Substitutions in a helical minibinder against a Bursaphelenchus serine hydrolase

The starting design was a 63-residue minibinder that laid its first helix across a loop-rich surface of a serine hydrolase domain-containing protein from Bursaphelenchus. Nothing was tested at the bench: all structures and effects on binding are computed predictions.

Target sequence: MSQNLGRKLKVLCLHGHHQNAARFREKTGGFRKALQSHAEFTFVDSPIQEGLEPPDGSSEETQTWFTTSPGKTYWRAEITGIYDGSFEKSVSFLDSYIKENGPFDGLLTFSQGAAFAHAILSQKKWDFKFIVYCCGFIAYNASTSINKDTITGLRTFHCINKDDKVIPNDLSEELATVFDSPKSVVKHYECGHCIPPIKLCKADFVEFFTEIRKEIQQRE

Starting binder: MTEREKIIDELEEEVYKAMYRVQWDEDDLYSSDNSEDTKKKVKKAYDDLKDARYRLRRFLFFN

Backbone model:
């Protein structure tokens, strides 16, 4: 019997670079099932199509939250292409989407989606109670400096996967340093570039979501 | 655009494609498909990414 923690959390999920909502939803099935008593997960496509074909030959459309400028190393995700409007387009899209489909209590974000979720905090448009950053990094071209005072009220969960071949762990550690605890959780998992398999992370997420649900229940 | 810049762009594109392959194949592996075929695809994707990164790093170091 689950605890009576009031309503489930409403979580908006932001996919990674060259993904889409349908694939992200499909590949997180076990995670969502195991946590279904705590949260409802909504998946959204970014508004920018990349045009890369999936490696398996499917006709699936792939998308991105913002584009990178030529000449920047992919390791730092340093982007000088903010002038092409891709970031602002995605911000405007997300604002409209949340107005139509929200409110949402927090975000579950992966890879470039996590970098996007961090970059948009400077907009100060949304009152998210938490953000999960999985395999995240700082996209320096997409944001101005964000000091610790700006972010100290936000609960964050950082998944840093030890075998991640795509986003070096030191970049995810750097992102985590932006948030000042006790409200920031940093966990290292034995997996690759993915949302951690539920068997590795279930207890951690149950604890995280339970604390947030208790806080919401006291205020509503 | 210079010839050096064109070569860097091509090498960076190969790194991005290899990263995408890793991400895609790992999605299968970690979402419940741990067959030997899937493990082989992931292993190859890791090797291809390592090779792509090496070629870019080598070019930048020597040019």
């Amino acid at each position: 019997m689950s605890q009576n923690l009031g309503r489930k959390l409403k979580v908006l999920c932001l996919h990674g670079h060259h993904q889409n909502a349908a694939r992200f939803r499909e590949k997180t099935g076990g995670f969502r099932k195991a946590l279904q008593s705590h949260a409802e997960f909504t998946f959204v496509d970014s508004p920018i199509q990349e045009g890369l074909e999936p490696p398996d030959g499917s006709s699936e459309e792939t998308q991105t939250w913002f584009t990178t400028s030529p000449g920047k190393t992919y390791w730092r995700a340093e982007i000088t292409g903010i002038y092409d409007g891709s970031f602002e387009k995605s911000v405007s899209f997300l604002d409209s989407y949340i107005k139509e489909n929200g409110p949402f209590d927090g975000l579950l974000t992966f890879s470039q989606g996590a970098a996007f979720a961090h970059a948009i905090l400077s907009q100060k448009k949304w009152d998210f109670k938490f953000i999960v950053y999985c395999c995240g990094f700082i996209a320096y071209n997409a944001s101005t400096s964000i000091n610790k005072d700006t972010i100290t009220g936000l609960r964050t969960f950082h998944c840093i996967n030890k075998d991640d071949k795509v986003i070096p762990n030191d970049l995810s550690e750097e992102l985590a340093t932006v948030f000042d605890s006790p409200k920031s959780v940093v966990k290292h998992y034995e997996c690759g570039h993915c949302i951690p398999p539920i068997k590795l992370c279930k207890a951690d997420f149950v604890e995280f979501f339970t604390e947030i649900r208790k806080e919401i229940q006291q205020r509503e | 655009m210079t010839e050096r810049e064109k070569i860097i762009d091509e090498l960076e594109e190969e790194v991005y494609k290899a990263m995408y392959r890793v991400q895609w194949d790992e999605d299968d592996l970690y979402s419940s498909d741990n067959s030997e075929d899937t493990k082989k695809k992931v292993k190859k994707a890791y090797d291809d990414l390592k090779d792509a990164r090496y070629r870019l790093r080598r070019f930048l170091f020597f040019n």

On that helix, Q23 reached the target's H17, F110 and H193, W24 lay against the target's P54 to D56, and Y30 met the target's C194 and P197. The second helix touched the target's K165 and V166. Each trial modified the best design so far, the incumbent, and was compared with it.

Trial 1 combined D25->Y and D27->M. D25 had no lasting contact, while D27 hydrogen-bonded to the target's Q19, formed a salt bridge with its R23 and touched its K27. The pair was predicted to stabilize the complex and was carried forward. Y25 lay against the target's P55 and bonded to its backbone, and M27 met the target's K27 and F110. Added nonpolar contact may have helped, though neither substitution can be credited alone.

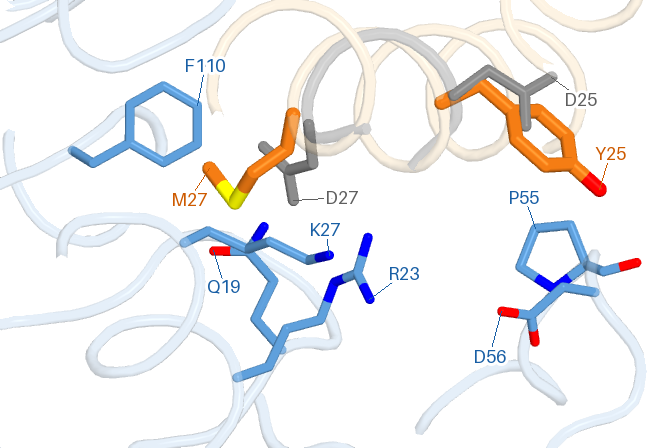
D25->Y and D27->M near target R23, K27, P55 and F110, with old side chains gray, new ones orange and target residues blue. The close-ups each come from a single predicted structure, whose polar contacts are dashed; the text goes by what most predictions agree on, which may be fewer bonds.

Trial 2 made R53->E, replacing an arginine bonded to the backbone of the target's K165. The reversal was predicted to be harmless, but the incumbent stayed. E53 made no stable contact, while the binder's D9 paired with the target's K72. The arginine's bond appeared dispensable.

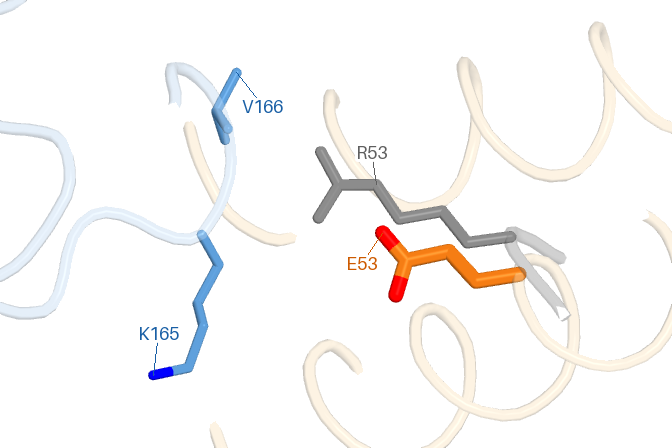
R53->E with target K165 and V166.

In trial 3, E12->M changed a residue resting on the target's Y74. The design ranked about level and was set aside. M12 touched the target's I79 instead, apparently an even trade.

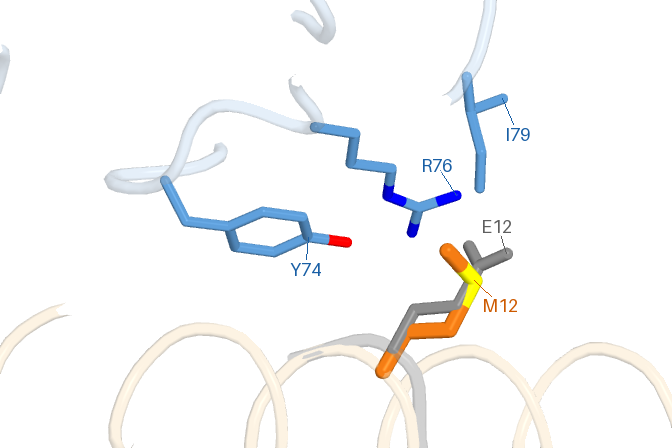
E12->M with target Y74, R76 and I79.

Trial 4 paired E12->F, again beside the target's Y74, with Q23->V. The glutamine had touched the target's F110 and hydrogen-bonded to its H193 and H17 backbone. This variant was expected to reduce affinity sharply. F12 met the target's T73 and R76, and V23 its V166 and H193. Valine's side chain cannot form hydrogen bonds, a likely cost, although F12 may have contributed.

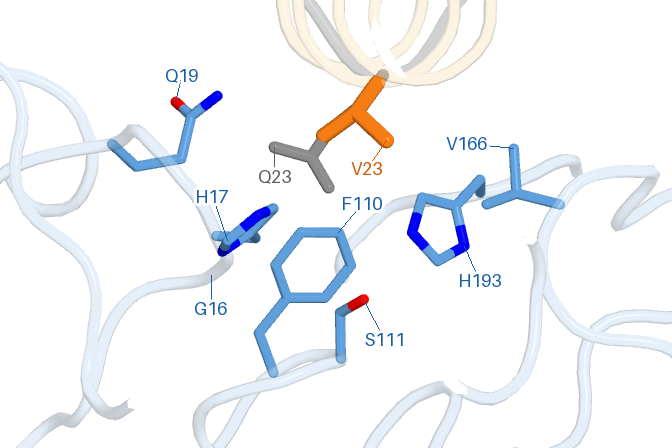
Q23->V with target H17, F110, V166 and H193.

Trial 5, Y20->N, removed a ring that lay against the target's H18, L52 and P55 and bonded to the H18 backbone. Predicted affinity hardly moved, and the incumbent remained. N20 touched only H18, while the binder's D9 and E12 formed salt bridges with the target's K72. The large ring seemed unnecessary.

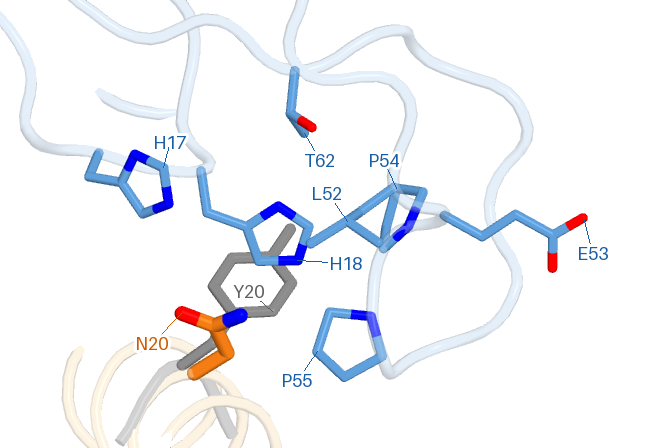
Y20->N with target H18, L52 and P55.

Trial 6 tried K17->N at a position with no persistent target contact. It was predicted to be neutral and was not kept. N17 found no partner either, which probably explains the indifference.

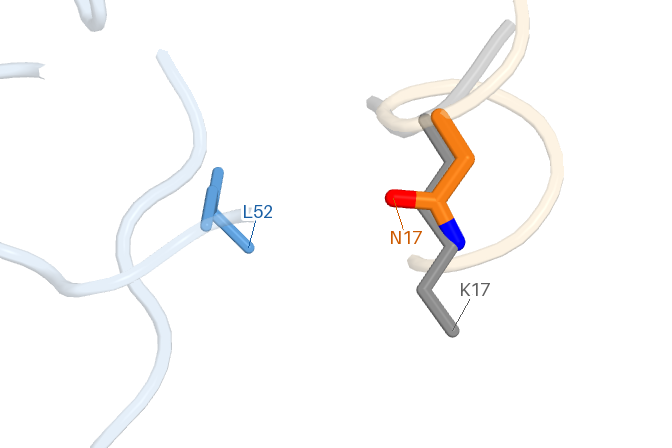
K17->N with target L52.

Trial 7 made W24->F and Y30->E. W24 had touched the target's R23, P54 to D56 and E60, hydrogen-bonding to R23 and D56. Y30 had covered the target's C191, G192, C194 and P197 and bonded to the G192 backbone. The design ranked far lower. F24 lost E60 and both bonds, and E30 retained only C194 and P197. Large rings with hydrogen-bond donors probably suit these patches, but the two losses could not be separated.

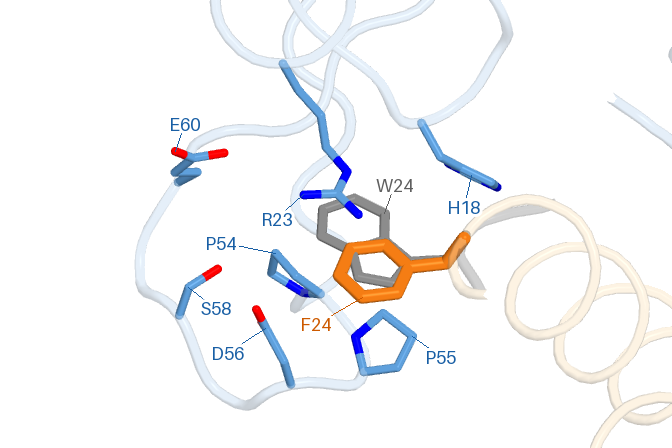
W24->F with target R23, P54, P55, D56 and E60.

Trial 8 joined E12->D, next to the target's Y74, with Y25->G, at the target's P55. Together they were predicted to be harmful. D12 kept Y74 and added a salt bridge to the target's R76, whereas G25 lost hold of the proline. Glycine also tends to weaken helices, making it the likelier culprit.

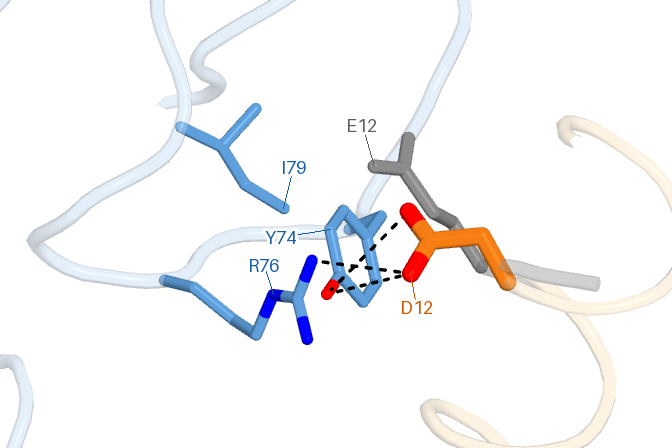
E12->D with target Y74, R76 and I79.

In trial 9, E13->H altered a residue that only grazed the target's K72, and M27->S one that met the target's K27 and F110. No real change in affinity was expected, so the incumbent stood. H13 had no regular partner. S27 gave up F110 but bonded to the target's R23, perhaps compensating.

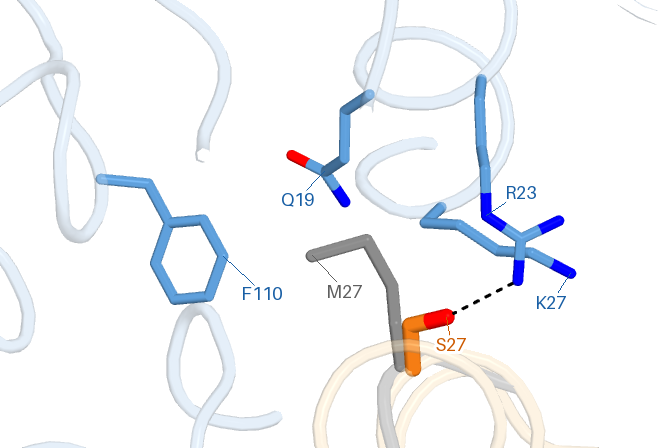
M27->S with target Q19, R23, K27 and F110.

Trial 10 introduced M19->Q and Y20->K, replacing contacts with the target's V166 and with its H18, L52 and P55, respectively. The pair was predicted to destabilize the complex severely. No reliable binding arrangement emerged, so new contacts could not be read. Either a polar group beside valine or a long, charged side chain near H18 might have been responsible.

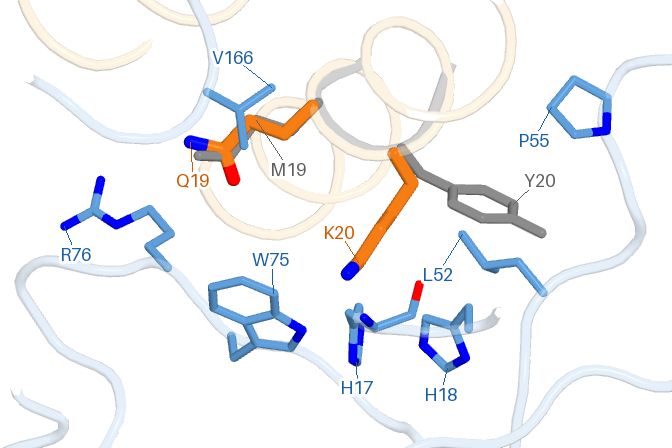
M19->Q and Y20->K, laid onto the earlier design's pose, with target H18, L52, P55 and V166.

Trial 11 made Y46->F, where the tyrosine leaned on the target's K165. It ranked alongside the incumbent without displacing it. F46 kept the contact, suggesting that the hydroxyl added little.

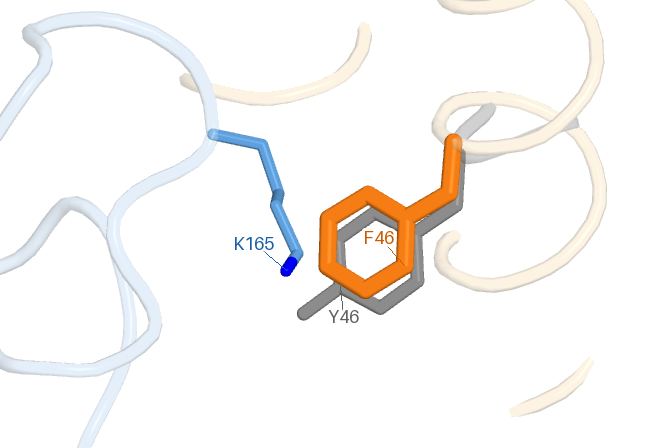
Y46->F with target K165.

Trial 12 tested Q23->L, removing the amide bonded to the target's H17 backbone and H193. A large loss of affinity was predicted, and the binder could not be placed with confidence. With no accompanying substitution, the cost belonged to this position. Like valine, leucine lacks the polar tip that this site appeared to need.

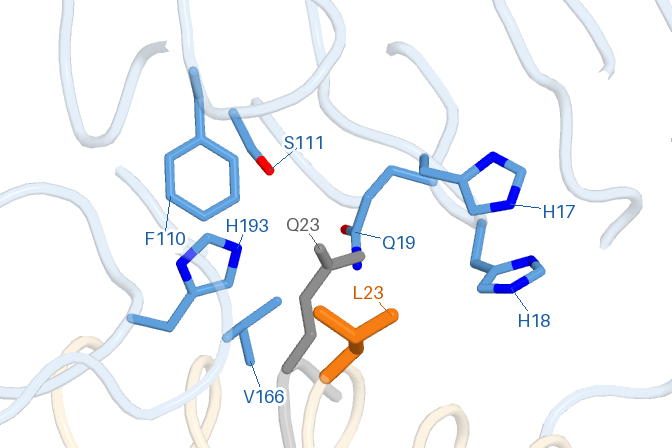
Q23->L with target H17, F110 and H193.

Trial 13 combined Y46->E and R53->Y, both at residues contacting the target's K165. The variant ranked lower. E46 formed a salt bridge with that lysine, while Y53 lost touch with the target. Since losing the arginine had been tolerated earlier, a charge at 46 or a ring at 53 may have been the problem; the contacts did not settle it.

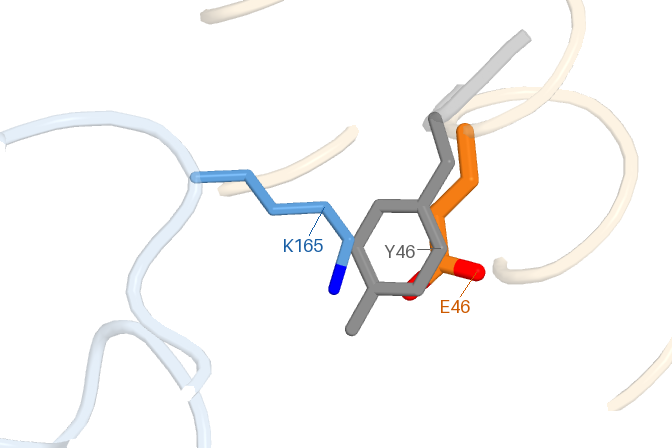
Y46->E with target K165.

Trial 14 made Y20->R, beside the target's H18, L52 and P55, and D28->Y. D28 had formed salt bridges with the target's R23 and K27, though it sat near the like-charged target D56. This was predicted to be very harmful, and the model gave no trustworthy placement. A long cation at 20 had again accompanied a steep fall, but losing the salt bridges could also explain it.

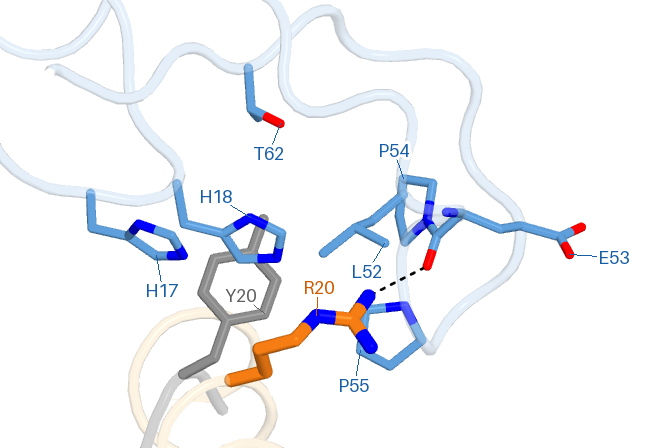
Y20->R with target H17, H18, L52 and P55.

Trial 15 returned to the tyrosine at the target's H18, L52 and P55 with Y20->S. Expected to enhance affinity, this design became the incumbent. S20 hydrogen-bonded to the target's H17 and still touched H18. Nearby, the binder's Y16 switched its hydrogen bonding from those histidines to the target's E50, K17 reached the target's L52, and W24 reached H18. Serine may have let its neighbors settle closer while supplying a bond that asparagine had not.

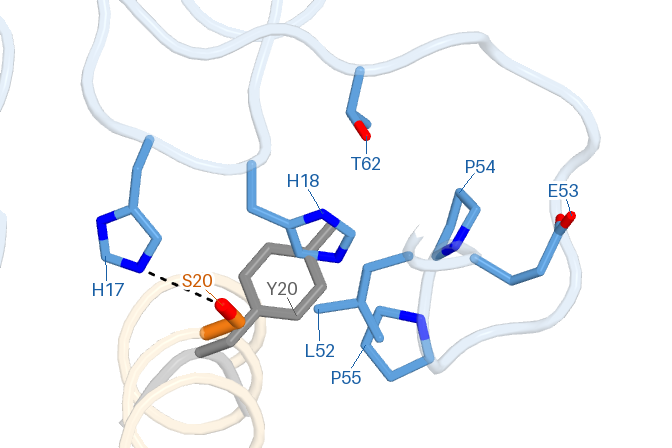
Y20->S with target H17, H18, L52 and P55.

In trial 16, Y46->I replaced the ring resting on the target's K165. The substitution was predicted to be helpful and was kept. I46 held the same contact, and the binder's M27 gained one with the target's C194. A compact hydrophobe may fit the lysine's carbon chain better than a ring or an acid, although the contacts barely explain the gain.

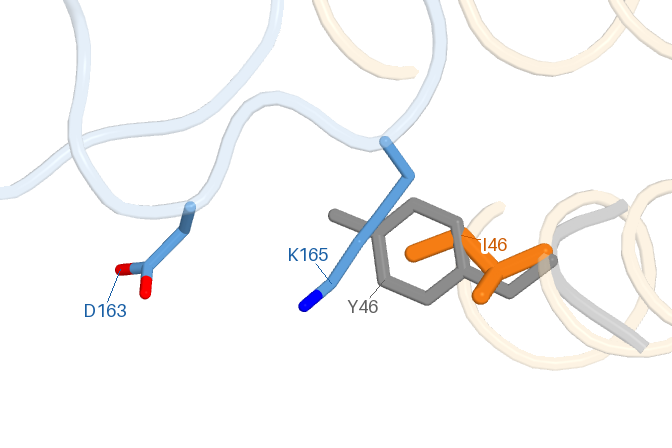
Y46->I with target D163 and K165.

Trial 17 paired Y16->D with K40->R. Y16 had touched the target's H17, L52 and T73 and bonded to its E50, while K40 made no lasting contact. The ranking was essentially unchanged, and the incumbent held. D16 bonded to the target's H18 and touched its Y74, and R40 stayed unengaged. The binder's E12 gained a salt bridge to the target's R76, while S20 and Q23 each lost a bond to the target's H17, so gains and losses plausibly balanced.

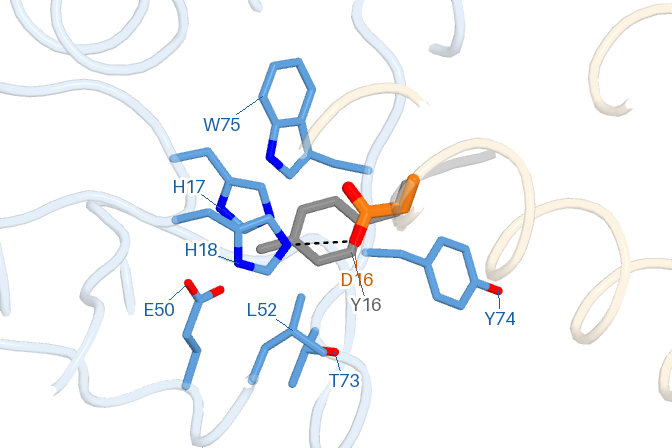
Y16->D with target H17, H18, E50, L52 and Y74.

The best design overall came from trial 16. Carrying Y20->S, D25->Y, D27->M and Y46->I, it ranked far higher than the start and had a confidently modelled interface.

Final binder: MTEREKIIDELEEEVYKAMSRVQWYEMDLYSSDNSEDTKKKVKKAIDDLKDARYRLRRFLFFN

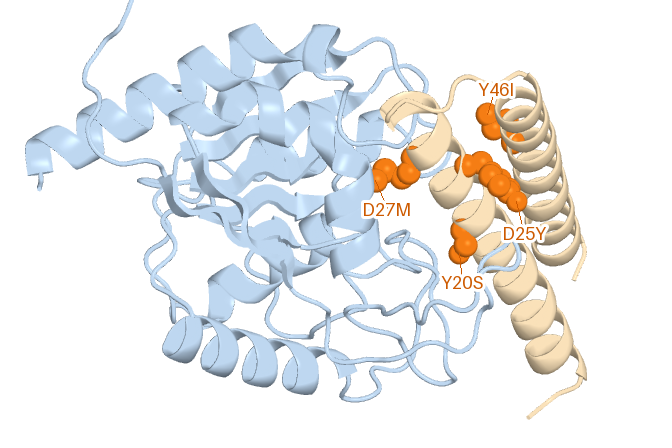
The final complex, with the target pale blue, the binder pale orange and side chains that differ from the start as orange spheres.

For this target, the predictions favored an interface carried by the binder's first helix. The clearest preference was glutamine at 23, bonding to the target's H17 and H193, rather than an aliphatic residue. Position 20 did best with a small serine, and isoleucine suited 46 beside the target's K165. Evidence from paired substitutions supported keeping M19 against the target's V166, W24 and Y25 at its P55 loop, Y30 along its C191 to P197 stretch, and an acid at 28 facing its R23 and K27. Paired trials also cautioned against lysine or arginine at 20, glycine at 25, and glutamate at 46 together with tyrosine at 53. Positions 12, 13, 16, 17, 27, 40 and 53 each accepted a replacement with little predicted effect, and an extra salt bridge was no guarantee of a higher rank.